User: The target is a bacterial ABM domain-containing protein: MPENLTVIAHLRAKPGQETALRDALTALVEPTLREPGCIAYDLHVAVDEAGSFHFHEVWRGPDEHAANLQRPHLRAFLAQADDLLDGDIHVNLLRRLAPVT

The starting binder is an antibody Fv: VH: DVQLQESGPSLVKPSQTLSLTCSVTGDSIHSNLWSWIRKFPGNRLEYMGYVMYGGLSSYNPSLKSRISITRDTSKNQYYLDLNSVTTEDTATYYCANDVKGYWGQGTLVTVSA VL: DIVLTQSPATLSVTPGNSVSLSCRASQSVEKSLHWYQQKSHESPRLLIKYASTLESGIPSRFSGSGSGTDFTLSINSVETEDFGMYFCQQVYSMPATFGGGTKLEIK

Backbone model:
């Protein structure tokens, strides 16, 4: 039986693009929460760095996570990502060990 | 202008590994989703898989034990490795950006003894 | 895997006439369906994304409709450069499967 997939993604804005990136990432939240298999999709900003953002995501499985990447809201973000992001998006795929449920 | 160009061997022997390179110019491969797709004789298209931001990869389950898609952002290239090929792997192989709709010109790879 | 069934397999049309191509999915893909054109010796060309959104640079004679399991690509007043293969692709679930294609040919 496949377990839930946890995803931690870190995104950093180019200098001067902090607000634009924040707005773009915030726009992903409601559409993503409506996707099949999305259990959690929480956006965070770093306490000490206004342009450093993290998503904490939980998905029923890797197929559901991958399907979201092809949705209009995500593709619209990816089409502008090169203008907003400083470097790569750093992603960790995780299996939750605790709490078990 | 963005261009995707496949390169690699046009002939591979059965049981060998098919290795292809997609060189991307005019855009960075950092933050997008970069795919390999093949077209068999008879016009059947098969989505093989992708590599994306963060180095994440996802593969067609039919290929999962034989396929690897990786990238090198410093060279702005991404790669296909398909292990243990048979004549059924003969196809035209395309690299593509699913988000922006860009495709390479395709490269025919023949698997033959 | 989600199976996409395209019909007809071949469609013969006189230039200037309008046509509709069908794609049916084995389960709902919502609006996560793309349409491609592929002419002889060319790479696939994205025409319609997410069922009905016309890709930039594609002539307005192309349009798409549908959701769920039944999708249609329409071409008003077919031009000679439109002949070739047309494929649908679902991007709802991995693997992002393609239909078997419709060949559009001159009557």
């Amino acid at each position: 039986m496949p377990e839930n997939l946890t995803v931690i993604a870190h995104l950093r804005a180019k200098p001067g693009q902090e607000t634009a990136l924040r707005d773009a990432l915030t726009a992903l939240v409601e559409p993503t929460l409506r996707e099949p298999g999305c259990i959690a999709y929480d956006l965070h900003v770093a306490v000490d760095e206004a342009g450093s953002f993290h998503f904490h995501e939980v998905w029923r499985g890797p197929d559901e996570h991958a399907a979201n990447l092809q949705r209009p809201h995500l593709r619209a973000f990816l089409a502008q990502a090169d203008d907003l992001l400083d470097g790569d998006i750093h992603v960790n795929l995780l299996r939750r060990l605790a709490p078990v449920t | 202008d963005v261009q995707l160009q496949e390169s690699g061997p046009s002939l591979v022997k059965p049981s060998q590994t098919l290795s292809l390179t997609c060189s991307v110019t005019g855009d960075s491969i950092h933050s997008n989703l970069w795919s390999w797709i093949r077209k068999f004789p008879g016009n059947r298209l098969e989505y093989m898989g992708y590599v994306m931001y963060g180095g994440l990869s996802s593969y067609n389950p039919s290929l999962k034990s034989r396929i690897s898609i990786t990238r090198d952002t410093s060279k702005n290239q991404y790669y296909l490795d398909l292990n243990s090929v048979t004549t059924e792997d003969t196809a035209t192989y395309y690299c593509a950006n699913d988000v922006k709709g860009y495709w390479g010109q395709g490269t025919l790879v023949t698997v033959s003894a | 895997d989600i199976v996409l069934t395209q019909s007809p397999a071949t469609l013969s049309v006189t230039p200037g006439n309008s046509v509709s191509l069908s794609c049916r999915a084995s389960q709902s893909v919502e609006k996560s369906l793309h349409w491609y054109q592929q002419k002889s010796h060319e790479s696939p060309r994205l025409l319609i994304k997410y069922a009905s959104t016309l890709e930039s640079g594609i002539p307005s004679r192309f349009s798409g409709s549908g959701s769920g399991t039944d999708f249609t690509l329409s071409i008003n007043s077919v031009e000679t450069e439109d002949f070739g293969m047309y494929f649908c692709q679902q991007v709802y679930s991995m693997p992002a499967t393609f239909g078997g294609g419709t060949k559009l040919e001159i009557k």

How does it sit on the target?

Model: Every structure and outcome here is computed, not measured. H: and L: mark the binder's heavy and light chains, each numbered sequentially; target residues have no prefix.

In CDR-H2, H:Met52, H:Tyr53 and H:Leu56 cover a hydrophobic patch of Leu69, Leu78, Ile89, Val91 and Leu93. Nearby, H:Lys100 forms a salt bridge with Asp82, and H:Arg71 with Asp88. From the light chain, L:Tyr50 lies against Arg71, Pro72 and Arg75.

User: Say what the substitution H:Y50K does to the interaction.

Model: It is predicted to loosen it greatly. H:Tyr50 only grazes Ala66 and Leu69, yet with lysine the binder has no reliable placement. A charge may be poorly tolerated beside these nonpolar residues. The starting design remains the incumbent, the best so far, on which each mutant is built.

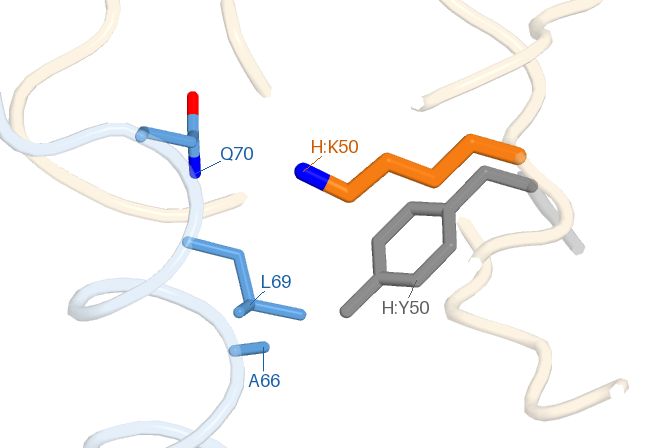
H:Y50K near Ala66, Leu69 and Gln70, with the old side chain gray, the new one orange and target residues blue. Dashes in these pictures mark polar contacts in a single prediction; the description keeps to bonds found in a majority of the models.

User: If the H:S58K mutant were built, would it beat the incumbent?

Model: Probably not; it is predicted to fall far short. H:Ser58 just brushes Ala66, and lysine leaves the binding mode uncertain. There may be too little room for a long, charged side chain.

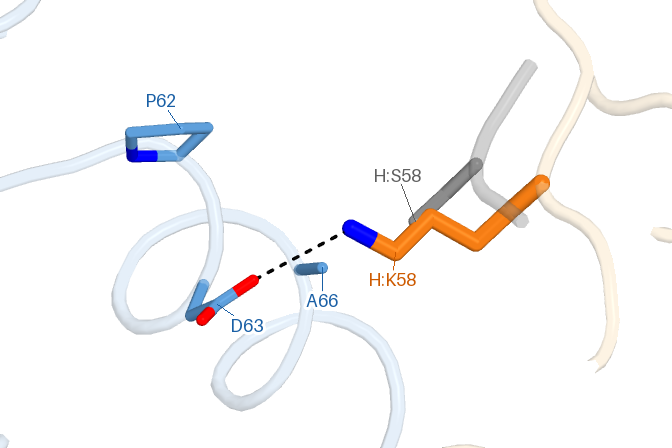
H:S58K with Pro62, Asp63 and Ala66.

User: Briefly, how does L:Y50G fare against the incumbent?

Model: It fares worse in the prediction. Besides its packing, this CDR-L2 tyrosine hydrogen-bonds to Arg75 and the Gln70 backbone. Glycine keeps no stable contact, and a new salt bridge from H:Asp98 to Arg75 apparently cannot compensate.

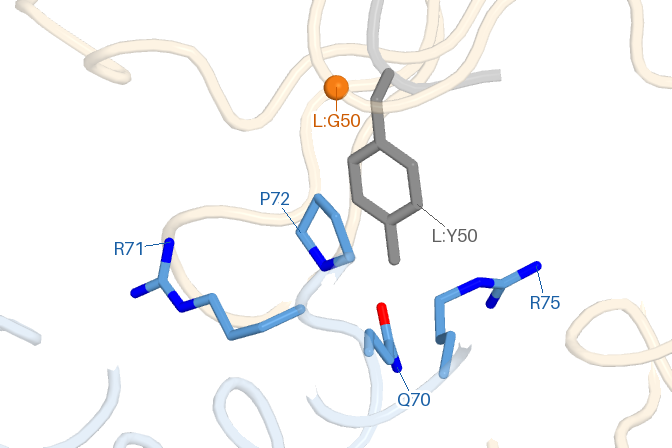
L:Y50G with Gln70, Arg71, Pro72 and Arg75.

User: Classify the effect of H:G101D on affinity: enhancing, neutral or detrimental?

Model: Enhancing, as modelled. Neither residue at this CDR-H3 position touches the target consistently, and L:Tyr50 even loses its hold on Arg75, so the contacts do not explain the gain. This mutant becomes the incumbent.

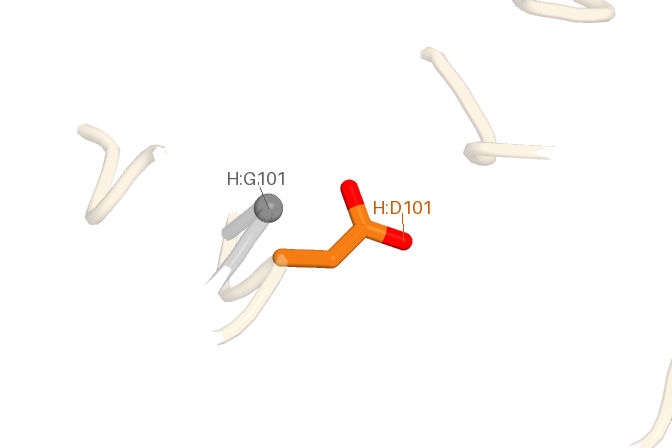
H:G101D, with no target residue close enough to draw.

User: Does L:Y50F weaken the interaction?

Model: No, predicted binding is essentially unaffected. Removing the hydroxyl costs the hydrogen bond to the Gln70 backbone, but the ring still rests on Pro72 and also meets Arg75. This suggests that the ring matters more than the hydroxyl. The incumbent keeps tyrosine.

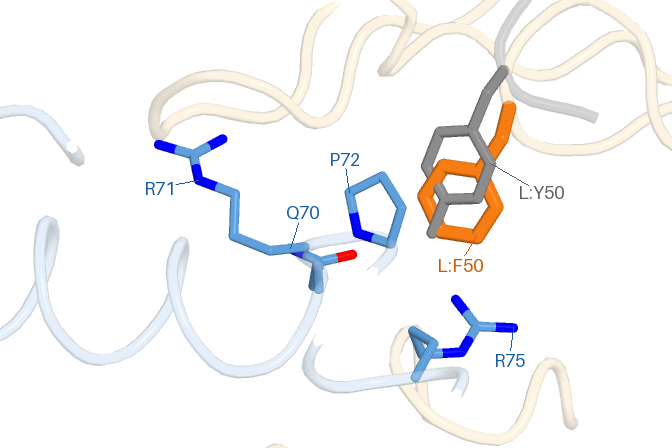
L:Y50F with Gln70, Arg71, Pro72 and Arg75.

User: Is binding lower or higher after H:L33R with H:G54W?

Model: Much lower, by prediction. In the incumbent, H:Leu33 touches Leu69 and Leu78, while the H:Gly54 backbone hydrogen-bonds to Asp88 and the Ile89 backbone. The mutant finds no convincing fit. Charge among leucines or bulk at a close backbone contact could each be responsible, and neither substitution is kept.

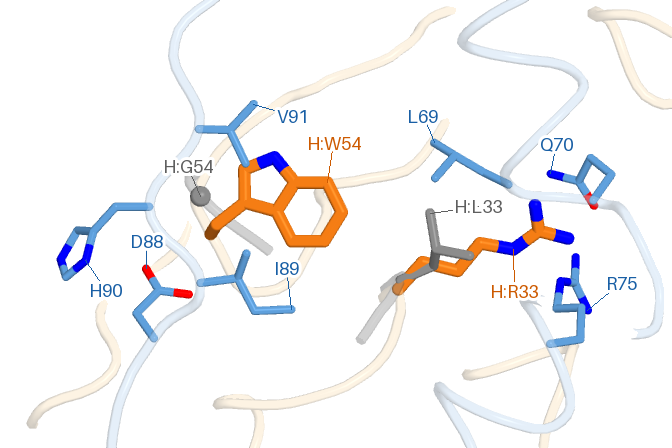
H:L33R and H:G54W laid onto the earlier pose, with Leu69, Gln70, Arg75 and Asp88 through Val91.

User: What does H:L56I do to the interaction?

Model: It tightens the modelled interaction and is carried forward. Both side chains lie against Val91 and Leu93. Isoleucine branches closer to the backbone and may fit these strand residues better, though the unchanged contacts do not establish why.

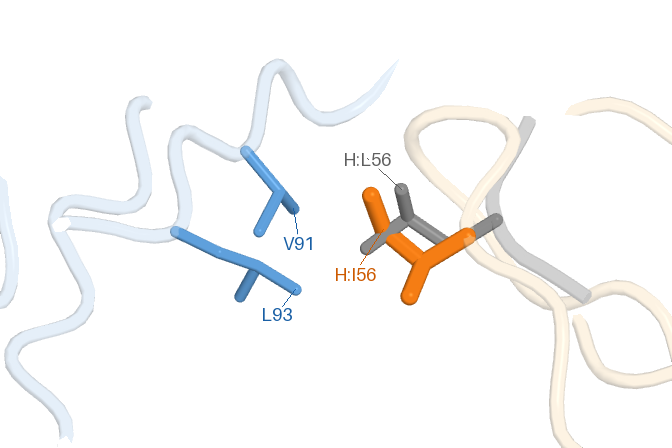
H:L56I with Val91 and Leu93.

User: Would an H:G54A mutant outdo the incumbent?

Model: Probably not; its computed binding is far weaker. Alanine touches Val91 but gives up glycine's backbone hydrogen bond with Ile89. Although H:Asn32 gains packing against Leu78, H:Leu33 and H:Tyr53 lose Leu69, and H:Ile56 loses Leu93. Even one methyl group seems to disturb how the loop sits.

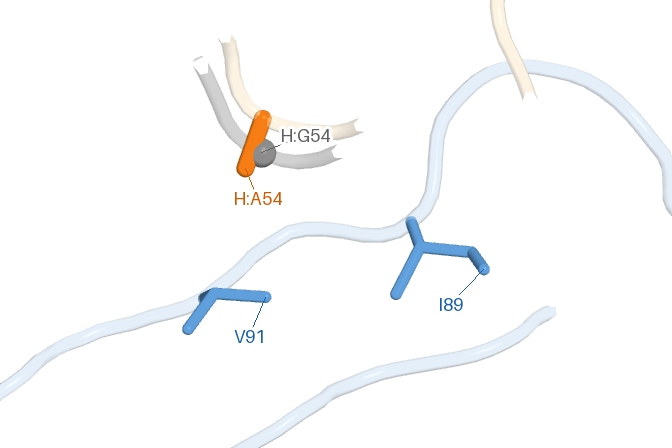
H:G54A with Ile89 and Val91.

User: How does H:N32I with H:I56W compare with the incumbent?

Model: It is predicted to fare about equally, in a shifted pose. H:Asn32 hydrogen-bonds to the Leu78 backbone, whereas isoleucine leans on Leu69. H:Trp56 keeps Leu93 and exchanges Val91 for Leu5 and Pro62. Elsewhere, H:Tyr50 gains hydrogen bonds to Asp63 and the Pro62 backbone, while H:Ser31 loses its bond to Asp82. Gains and losses may cancel, and the incumbent stays.

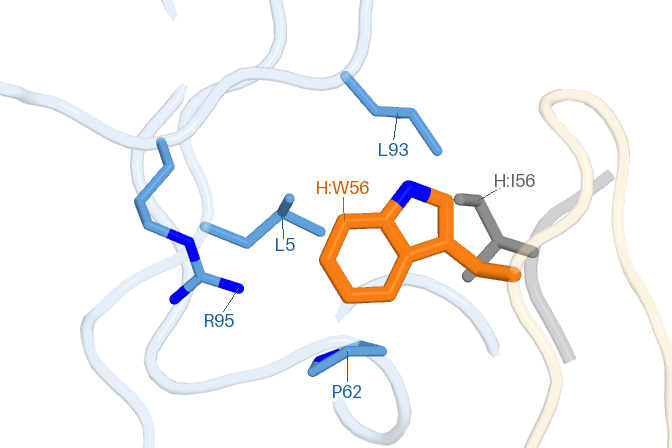
H:I56W with Leu5, Pro62, Leu93 and Arg95, the old binder laid onto the new pose.

User: Is H:G54F enhancing, neutral or detrimental?

Model: Strongly detrimental to predicted affinity. Glycine bonds backbone to backbone with Ile89, whereas phenylalanine yields no trustworthy pose. Together with alanine, this suggests that the loop needs glycine's small size or backbone freedom.

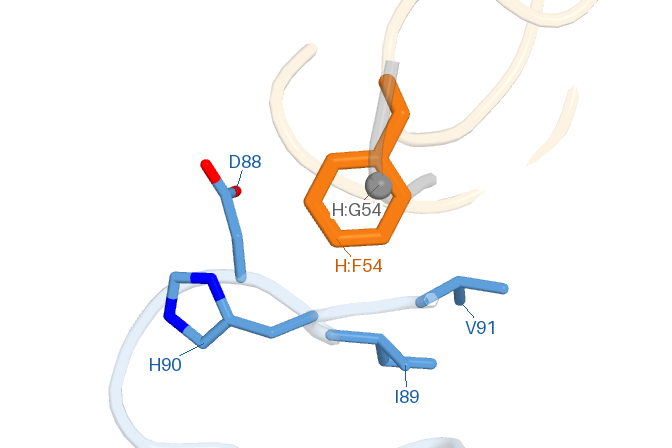
H:G54F with Asp88, Ile89, His90 and Val91.

User: Does L:Y50M weaken binding?

Model: Yes, the computed interaction weakens sharply. Methionine keeps the Pro72 contact but loses the hydrogen bond to Gln70. Added contacts from H:Asn32 to Leu78 and H:Arg71 to Asp88 do not rescue it. Phenylalanine lacks the same bond and is tolerated, so the flat aromatic ring is probably what is missing.

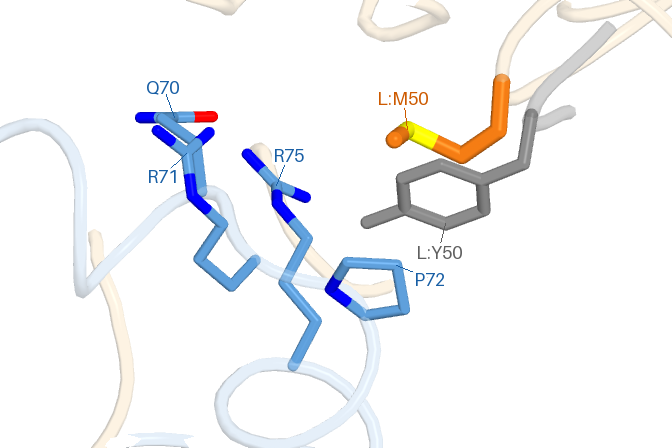
L:Y50M with Gln70, Arg71, Pro72 and Arg75.

User: Does H:Y53K leave binding lower or higher?

Model: Far lower, as modelled. H:Tyr53 nestles among Leu69, Leu78, Ile89 and Val91, and with lysine no dependable arrangement emerges. Burying a charge in place of a ring on this hydrophobic patch is likely to be costly.

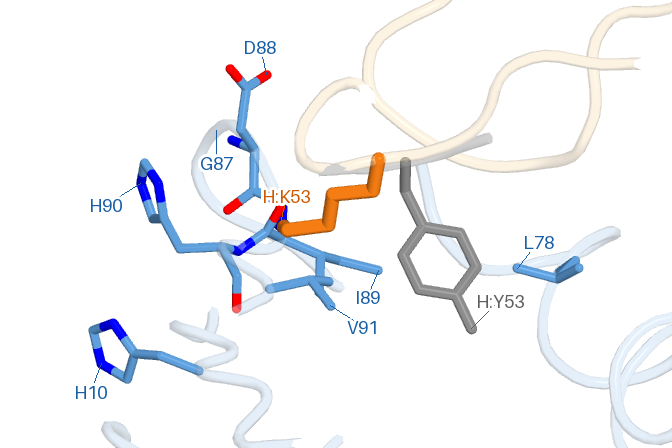
H:Y53K laid onto the earlier pose, with His10, Leu78 and Gly87 through Val91.

User: Say what L:V91R does to the interaction.

Model: It is expected to loosen it. Both residues at this CDR-L3 position touch Gln70, but arginine brings a positive charge close to the target's Arg75. Repulsion plausibly outweighs the packing that H:Asn32 gains against Leu78.

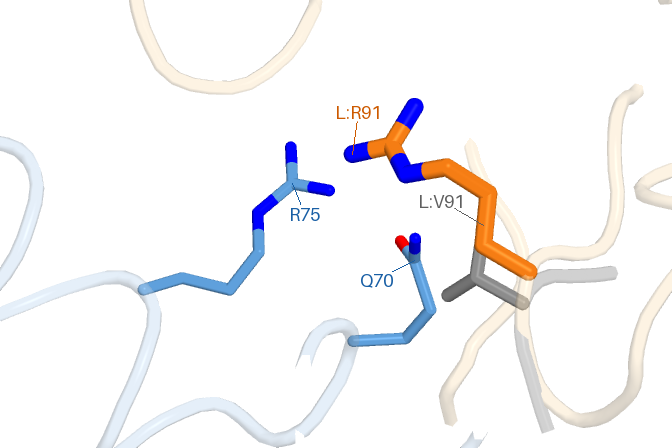
L:V91R with Gln70 and Arg75.

User: Assuming H:S31T were built, would it beat the incumbent?

Model: Probably not; they are predicted to be even. Serine and threonine both offer a hydroxyl and both hydrogen-bond to Asp82, so the extra methyl appears to add little. Serine stays.

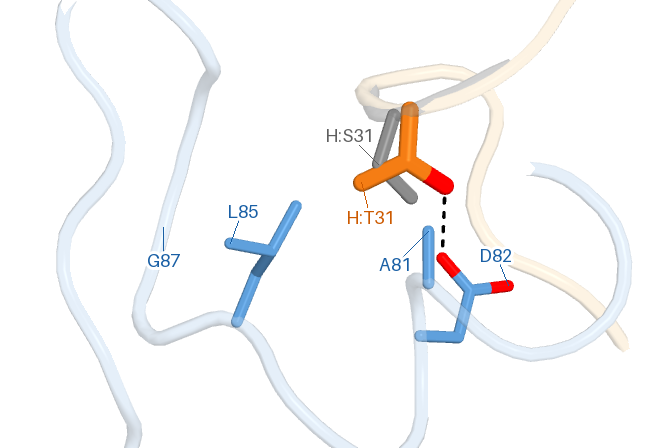
H:S31T with Ala81, Asp82, Leu85 and Gly87.

User: How does the mutant with H:S31H and H:G54Y fare?

Model: Far worse, in the prediction. The original residues hydrogen-bond to Asp82 and Ile89 respectively, and the mutant cannot be placed with confidence. Losing H:Gly54 could be enough, judging by its single substitutions, but this pair does not separate the two effects.

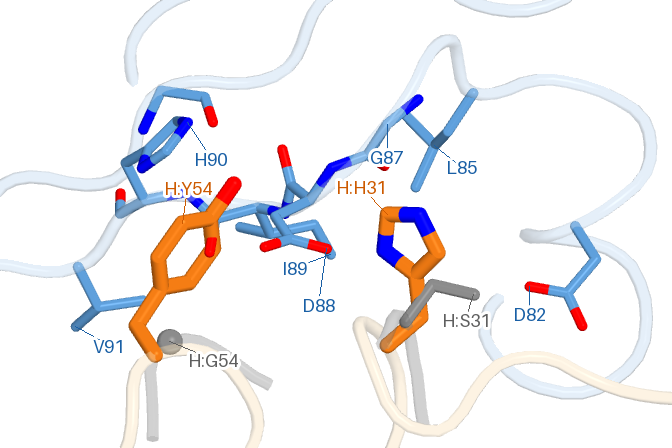
H:S31H and H:G54Y laid onto the earlier pose, with target residues including Asp82, Asp88 and Ile89.

User: Classify H:I29K with L:V91T: enhancing, neutral or detrimental?

Model: Enhancing, by prediction, and both substitutions join the incumbent. H:Ile29 has no lasting target contact, whereas lysine forms a salt bridge with Asp82. L:Thr91 touches Gln70 as valine does.

The pose also shifts. H:His30 leaves Asp88, hydrogen-bonds through its backbone to Arg75, and replaces H:Ser31 as a partner of Asp82. H:Asn32 meets Leu69, and H:Asp27 no longer sits near the like-charged Asp82. Better charge pairing is a plausible reason, but neither substitution is tested alone.

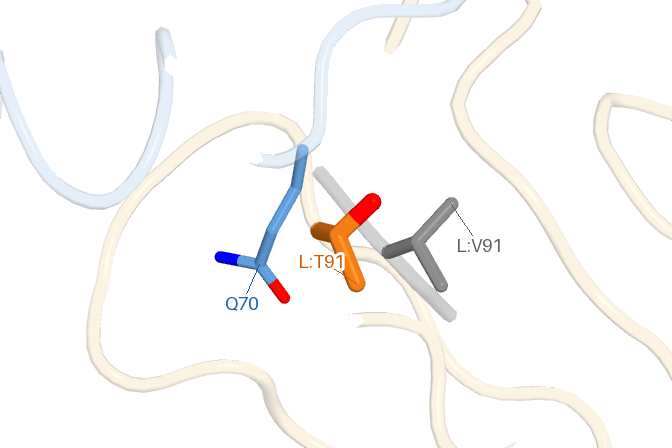
L:V91T with Gln70.

User: Does H:G54I weaken the interaction?

Model: Yes, predicted binding weakens greatly. In this pose glycine only skims Leu93. Isoleucine presses against it, but H:Met52 loses Pro62 and Leu93, and H:Tyr53 loses a hydrogen bond to His65. The Ile89 bond is already absent in the incumbent, so glycine's value probably lies in the loop shape it permits.

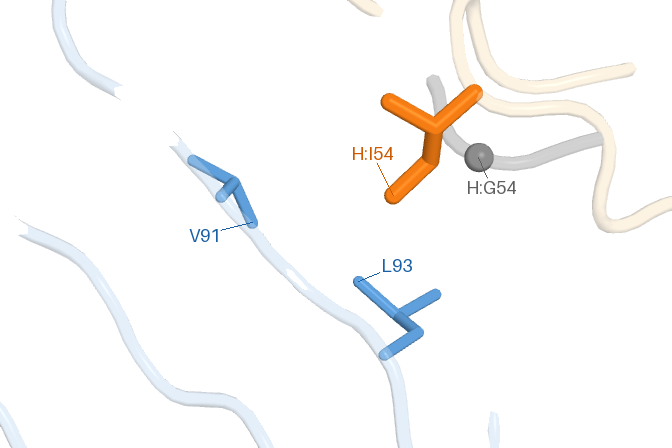
H:G54I with Val91 and Leu93.

User: Which design is best overall?

Model: The one carrying H:I29K, H:L56I, H:G101D and L:V91T, which is predicted to bind far better than the start, with a confidently modelled interface.

Its sequence is: VH: DVQLQESGPSLVKPSQTLSLTCSVTGDSKHSNLWSWIRKFPGNRLEYMGYVMYGGISSYNPSLKSRISITRDTSKNQYYLDLNSVTTEDTATYYCANDVKDYWGQGTLVTVSA VL: DIVLTQSPATLSVTPGNSVSLSCRASQSVEKSLHWYQQKSHESPRLLIKYASTLESGIPSRFSGSGSGTDFTLSINSVETEDFGMYFCQQTYSMPATFGGGTKLEIK

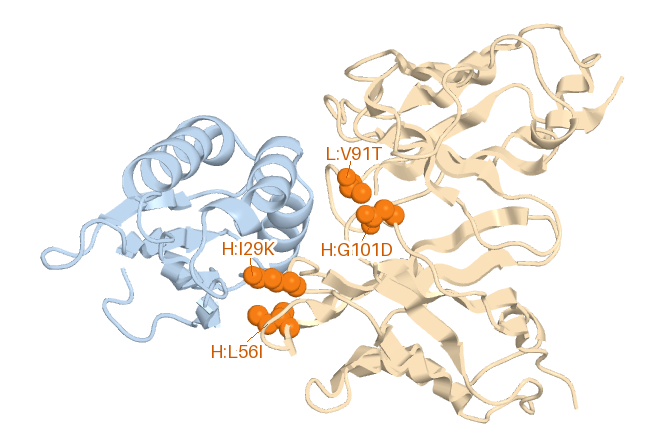
The final complex, with the target pale blue, the binder pale orange and the side chains that differ from the start as orange spheres.

User: What does this target want from a binder?

Model: The predictions favor hydrophobic and aromatic side chains from CDR-H2. In the final pose, H:Met52, H:Tyr53 and H:Ile56 together cover Leu5, Pro62, His65, Leu69, Val91 and Leu93, with H:Gly54 apparently letting the loop settle. Beside them, H:Tyr50 and H:Ser58 hydrogen-bond to Asp63.

Along Gln70 to Arg75, they favor an aromatic ring at L:50, either tyrosine or phenylalanine, and a small neutral residue at L:91. The best design also pairs opposite charges, H:Lys29 with Asp82 and H:Asp98 with Arg75, though neither pair's contribution is isolated. Aspartate is favored over glycine at H:101 for reasons the contacts do not reveal.

The predictions argue against replacing H:Gly54, even with alanine, removing the ring at L:50, placing lysine at H:50, H:53 or H:58, and putting arginine at L:91 beside the target's Arg75.